# Editing a minibinder against biotin carboxyl carrier protein

The target was the biotin carboxyl carrier protein of acetyl-CoA carboxylase from Nostoc sp. Its site comprised an N-terminal helix and strands, together with strands and loops nearer the C-terminus.

Target sequence: PLDFNEIRQLLTTIAQTDIAEVTLKSDDFELTVRKAVGVNNSVVPVVTAPLSGVVGSGLPSAIPIVAHAAPSPSPEPGTSRAADHAVTSSGSQPGAKIIDQKLAEVASPMVGTFYRAPAPGEAVFVEVGDRIRQGQTVCIIEAMKLMNEIEADVSGQVIEILVQNGEPVEYNQPLMRIKPD

Starting minibinder, 93 residues: SELDEFLRNIGLILAPFVSREFLRILMRMIRSLVRARRRRLRRVRRLAHHHGPALARLARRLRRMRIFVKVRVNPKHGKPVVFRLRKELDLDQ

In silico complex, binder last:
Amino acid sequence: PLDFNEIRQLLTTIAQTDIAEVTLKSDDFELTVRKAVGVNNSVVPVVTAPLSGVVGSGLPSAIPIVAHAAPSPSPEPGTSRAADHAVTSSGSQPGAKIIDQKLAEVASPMVGTFYRAPAPGEAVFVEVGDRIRQGQTVCIIEAMKLMNEIEADVSGQVIEILVQNGEPVEYNQPLMRIKPD
Amino acid sequence: SELDEFLRNIGLILAPFVSREFLRILMRMIRSLVRARRRRLRRVRRLAHHHGPALARLARRLRRMRIFVKVRVNPKHGKPVVFRLRKELDLDQ
Repeated sequence: PLDFNEIRQLLTTIAQTDIAEVTLKSDDFELTVRKAVGVNNSVVPVVTAPLSGVVGSGLPSAIPIVAHAAPSPSPEPGTSRAADHAVTSSGSQPGAKIIDQKLAEVASPMVGTFYRAPAPGEAVFVEVGDRIRQGQTVCIIEAMKLMNEIEADVSGQVIEILVQNGEPVEYNQPLMRIKPD
Repeated sequence: SELDEFLRNIGLILAPFVSREFLRILMRMIRSLVRARRRRLRRVRRLAHHHGPALARLARRLRRMRIFVKVRVNPKHGKPVVFRLRKELDLDQ
């Protein structure tokens, strides 16, 4: 059912743009293409087709993992480069007993309407204080009759939900804050 | 049709972030998947007419098709953006 020429055209288009990953999935078909991300990263596009699908024929073999395994030079351990920021008030270091961890934000990828539950009257996906796992759906942004399921990119604990159910949101607007594990 | 509306809306959502050629190819691939599912549904319905309830149940399952599209964009300037779009199509619509 899947046309090999369509896959080739998709790969060419992905290579020429800022797209890093595409997945197209249905009940009995899945195609995932990921662009390579670095010299030492070996990212293999994964094509999963049902039974009689087109598999492997020209997709995942394009990964160029050439050459690089040179051991890193030792990272510069302790040559104190960043010493001082100099900017920080010079004598008064915050003696924080806790190490501030940056909270992860979940931001909206699109303009739309924020919903905390999959349908009216249903339980919300998450509440403040809940522990969540990477890949867990935490809310929906709806636009144009399509629901964009927003998943957590990290595991952690929901610290704050910044938007009320049913409220409009803009592109890149923070929706909630997660303290990563 | 429900498929045409779905594809139009995917295009409107993704157009600011991806090229027109990518959208054209994605939409054509989705149409190909739907077409194949519709063919299977028709074959199963013909057989179910003469062969009993298990095939009729299969036909009812094949009538609904769930489609998921994920697109991650990492622009050179700006933050990465990810879309995870999901739709269940009724192939009789």

All structures and binding effects described here were computed rather than measured, and remain predictions however plausible they seem. Each round edited the best design so far, called the reference.

## 1. I25→Q, V81→T, V82→F

Binder I25, in helix 2, lay against target Q9 and L10; in strand 2, V81 met target P109 and V82 grazed N148. Computed binding was essentially unchanged. Q25 hydrogen-bonded to target Q9 and T13, and F82 reached E151, perhaps offsetting the lost L10 and P109 contacts. The reference stood.

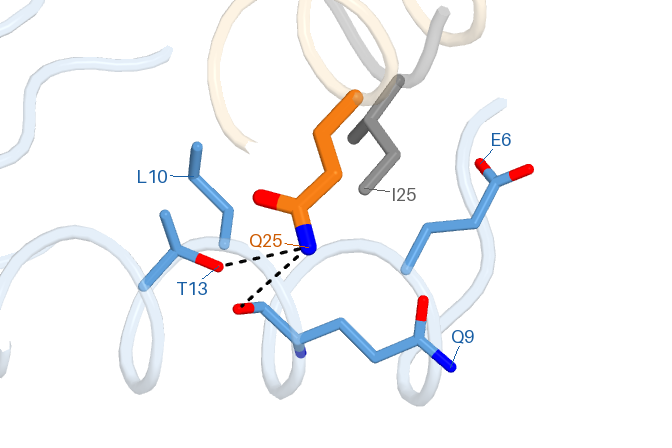
I25→Q near target Q9, L10 and T13, with the old side chain gray, the new orange and target residues blue. Dashes in these pictures mark polar contacts in a single prediction; the description keeps to bonds found in a majority of the models.

## 2. M65→Q, F68→E, K79→R

In binder strand 1, M65 brushed target S26 and D27, while F68 covered T23 and K25; loop residue K79 had no stable partner. The variant scored about level and was set aside. Q65 hydrogen-bonded to target S26 and R79 met A107, possibly balancing the packing lost at position 68.

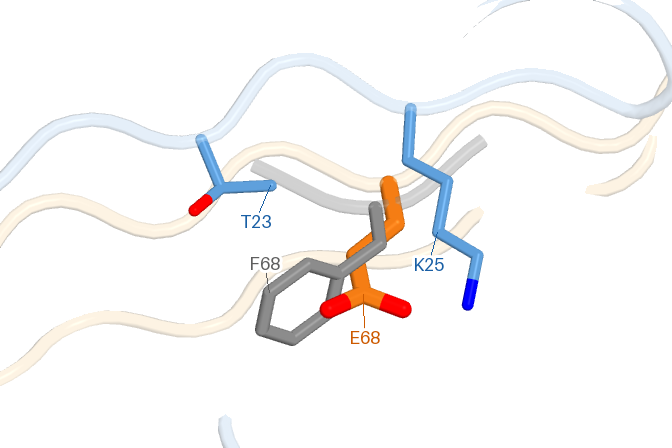
F68→E beside target T23 and K25.

## 3. M65→Q, F68→Q, R84→K

Binder M65 and F68 were edited again, alongside strand 2 residue R84, which formed a salt bridge with target E151. Computed binding rose sharply, making this the reference. Q65 again bonded to target S26, Q68 retained the backbone bond to K25, and K84 bridged both E149 and E151. Lysine may have fitted this acidic pair better, although no edit was tested alone.

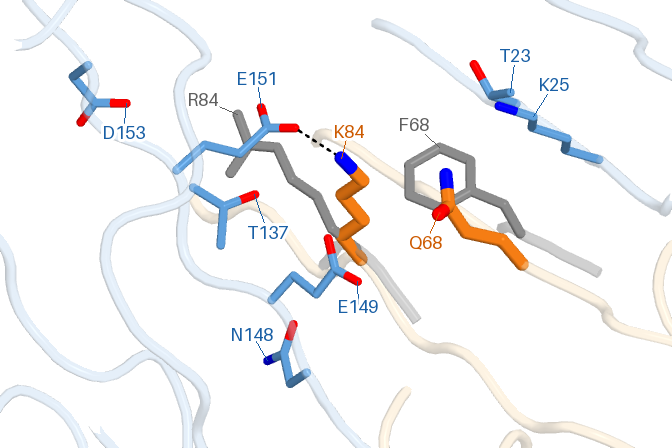
R84→K and F68→Q with target T23, K25, E149 and E151.

## 4. I25→L, V82→I

Binder I25 rested on target Q9 and L10, whereas V82 only skimmed P109 and N148. The variant underperformed in silico. I82 remained peripheral, L25 lost target L10, and binder M29 lost target L24, suggesting that even an isomeric side chain could disturb helix packing.

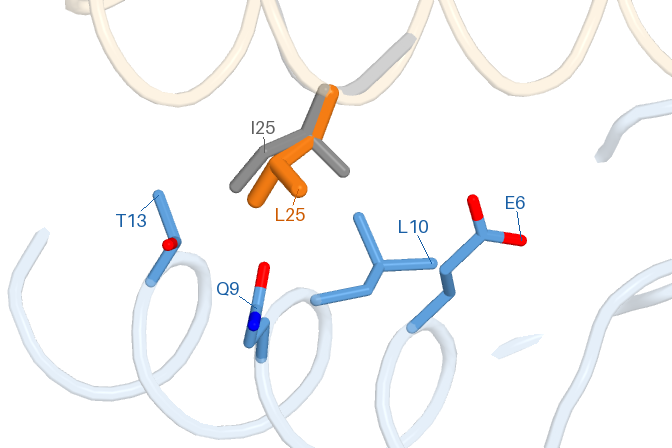
I25→L near target E6, Q9, L10 and T13.

## 5. F22→W, Q68→K, K84→H, K87→W

Binder F22, in helix 2, sat among target L10, T13, I19 and V22. Q68 paired with target K25, K84 bridged the glutamates, and strand 2 residue K87 touched L146. The result was inferior by the score. Both tryptophans preserved the packing, with W22 adding target I14, but H84 formed neither salt bridge. Lost charge pairing was a plausible cause, as histidine is mostly neutral.

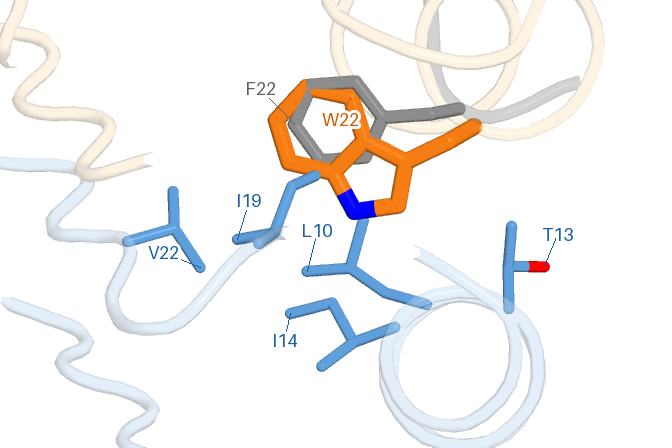
F22→W among target L10, T13, I14, I19 and V22.

## 6. L12→R, Q68→E, N74→V

Binder L12, in helix 1, contacted target M144; Q68 and loop residue N74 made backbone bonds to target K25 and D18. Computed binding went down. These contacts survived, with added packing on target K25 and A20, but binder R66 lost its salt bridge to D27 and R72 its packing on A20 and E21. Those indirect losses may have mattered.

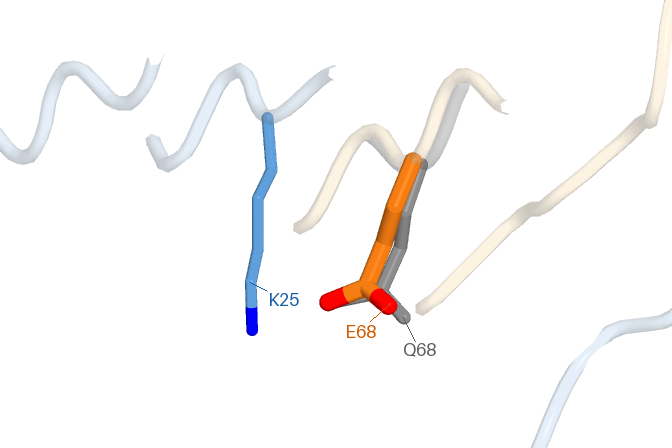
Q68→E beside target K25.

## 7. A36→R, G52→D, Q68→E, V81→L

Binder A36, in helix 2, grazed target P1, V81 grazed P109, and Q68 paired with K25; loop residue G52 had no lasting contact. This combination underperformed by a wide margin in silico. R36 bridged to target D28, E68 leaned on K25 and L81 reached Y171. Binder E5, however, lost its salt bridge to target K145, which might explain part of the fall.

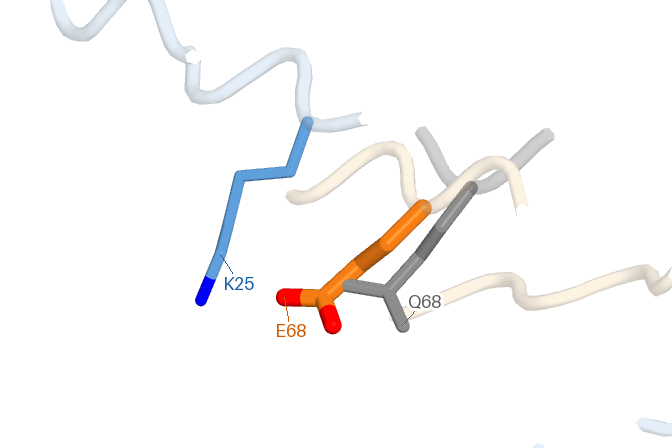
Q68→E with target K25.

## 8. A36→E, R37→H, Q65→M, Q68→E

In binder helix 2, A36 lay near target P1 and R37 formed a salt bridge with D27; Q65 and Q68 bonded to target S26 and K25. Computed binding held roughly steady, and the reference was retained. E68 added packing on K25, while H37 and M65 gave up the salt bridge and hydrogen bond. This tolerance pointed indirectly to K84 as the main contributor in round 3.

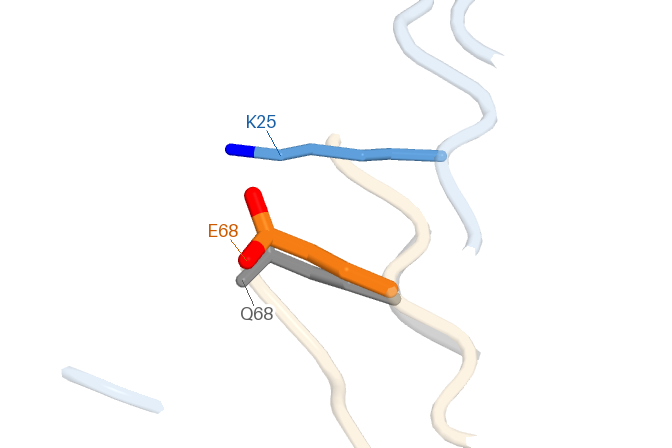
Q68→E next to target K25.

## 9. N74→K, K79→L

In the loop between the binder strands, N74 bonded to the backbone of target D18, and K79 brushed N172. The pair proved inferior by the score. K74 added packing on target A20, while L79 found no stable partner. Packing lost elsewhere, including binder F83 on target P109, may have contributed.

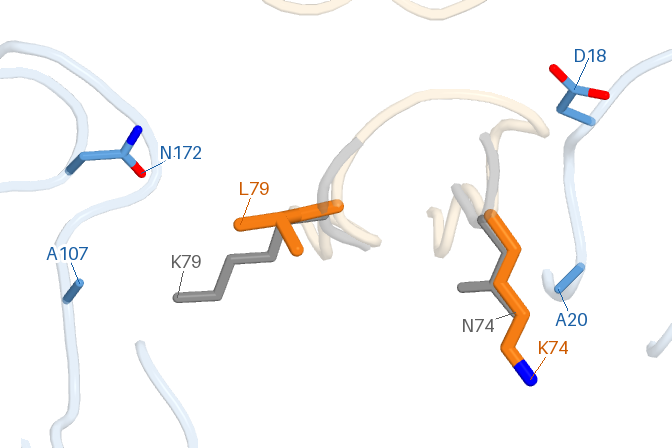
N74→K and K79→L with target D18, A20, A107 and N172.

## 10. L12→V, N74→W, P75→K

Binder L12 touched target M144, N74 paired with D18, and neighbouring P75 lightly met that same aspirate. The variant roughly matched the reference in silico and was not kept. V12 still met target M144, W74 spread over D18, I19, A20 and K35, and K75 hydrogen-bonded to Y171. Losses elsewhere, including the salt bridge from binder R40 to target D28, perhaps cancelled these gains.

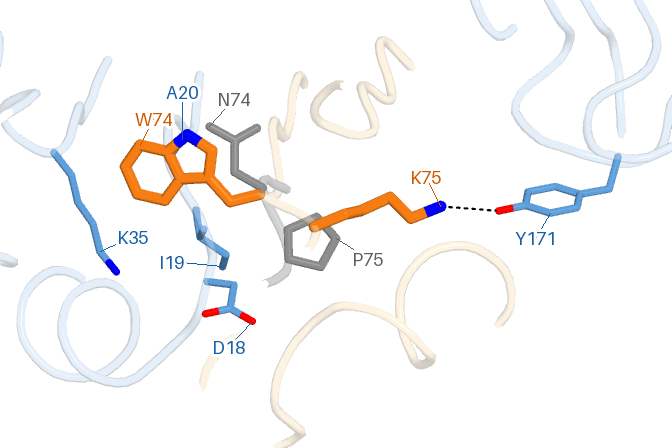
N74→W and P75→K with target D18, I19, A20, K35 and Y171.

## 11. M27→K, Q68→L, N74→V, V81→R

Binder M27, in helix 2, lacked a consistent target contact; Q68 and N74 paired with target K25 and D18, and V81 skimmed P109. Computed binding declined. L68 and V74 added packing on target K25 and A20, and R81 hydrogen-bonded to N172. Binder R40 again lost target D28, but the contacts offered no clear explanation.

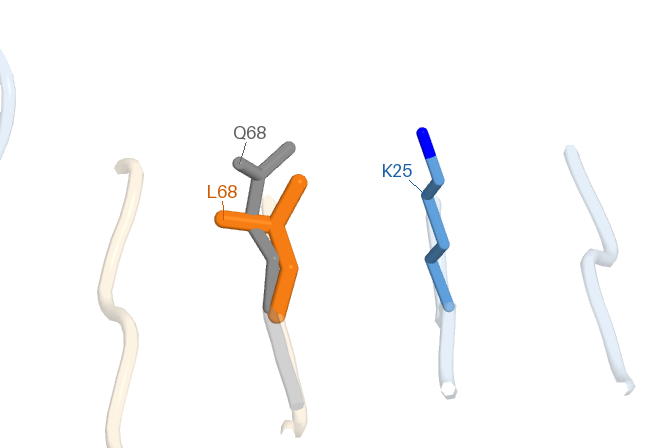
Q68→L beside target K25.

## 12. S19→P, V71→I, K79→R, K87→F

Binder loop residue S19 grazed target T13 and T17, strand 1 residue V71 grazed I19 and E21, and K79 brushed N172; K87 rested on target L146. The variant was slightly superior by the score and became the reference. I71 stayed marginal and R79 had no stable partner, but P19 settled against target T17. F87 kept the L146 contact, now joined by binder I10. A more hydrophobic surround for that leucine may have helped.

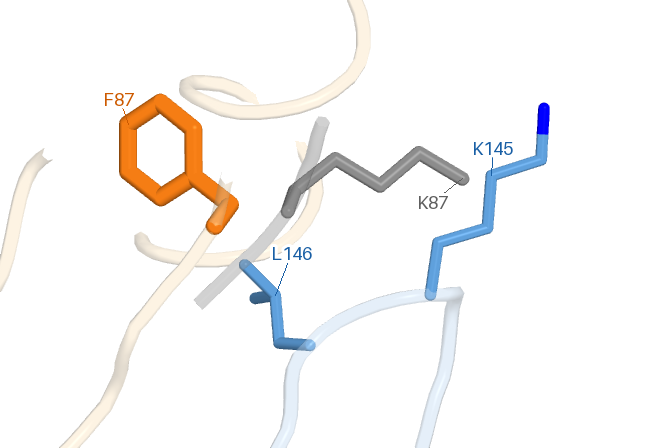
K87→F near target K145 and L146.

## 13. L33→V, I67→R, L85→W

Binder L33, in helix 2, nestled against target L2, L24 and F29. On the binder strands, I67 lightly met target L24 through S26, and L85 contacted N148. Computed binding dropped steeply. W85 added target L146, but the shorter V33 reached only L2, and R67 made little contact. Loosening this hydrophobic cluster while introducing a charge nearby was a likely cause, though the edits were not separated.

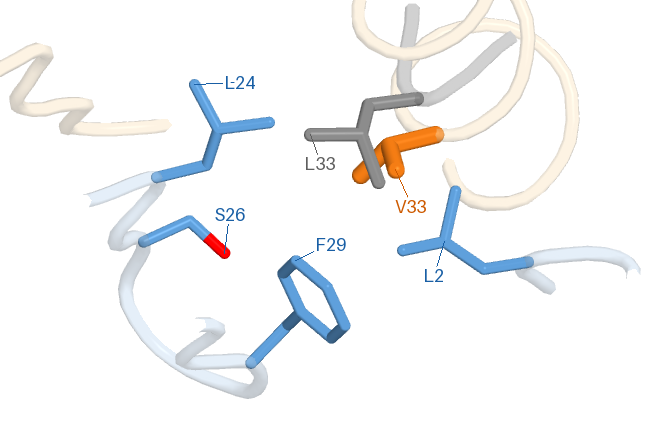
L33→V among target L2, L24, S26 and F29.

## 14. E21→R, N74→V

Binder E21, in helix 2, skimmed target T13, while N74 paired with D18 and now also touched A20. The variant slightly outperformed the reference in silico and replaced it. R21 only brushed target T13 and Q16, and V74 kept the existing contacts. A new salt bridge from binder R37 to target D28 may have helped, but it had also appeared in variants that did not improve.

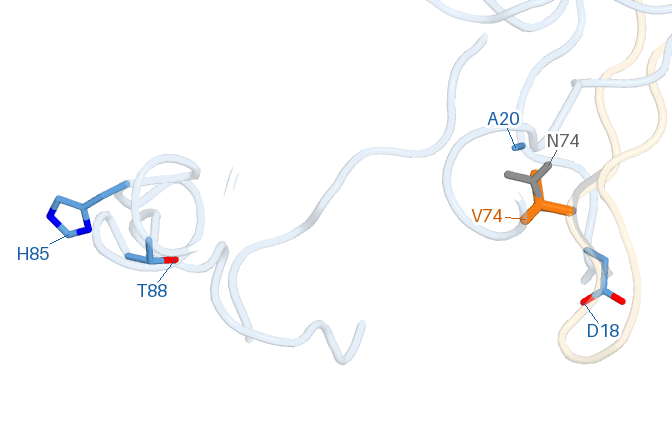
N74→V with target D18, A20, H85 and T88.

## The final design and what the target favored

The best design, from round 14, carried the edits of rounds 3, 12 and 14 and was far superior to the start by the score, with a confidently predicted interface.

Final sequence: SELDEFLRNIGLILAPFVPRRFLRILMRMIRSLVRARRRRLRRVRRLAHHHGPALARLARRLRRQRIQVKIRVVPKHGRPVVFKLRFELDLDQ

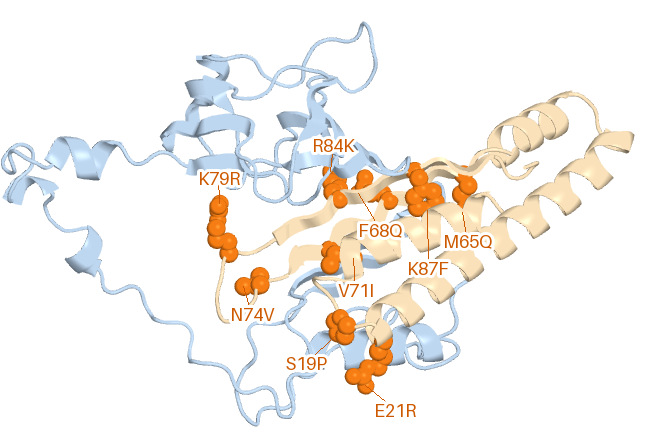
The final complex, with the target pale blue, the binder pale orange and side chains differing from the start as orange spheres.

The predictions favored hydrophobic side chains on two patches. Binder F22, I25, M29 and L33 covered the target surface around L2, L10, I19, L24 and F29, while binder F6, I10, I13, F83 and F87 gathered around target M110 and L146. Backbone bonds at binder positions 68, 70, 72 and 74 followed target D18 through K25, and persisted through every substitution at 68 and 74.

Complementary charges completed the modelled interface: lysine at binder position 84 for target E149 and E151, arginines at 37, 40 and 66 for target D27 and D28, and glutamate at 5 for target K145. The predictions disfavored combinations that shortened binder L33 while charging position 67, put histidine at 84, or put leucine at 25. Extra peripheral contacts were no reliable route to higher computed binding, particularly when established ones were lost.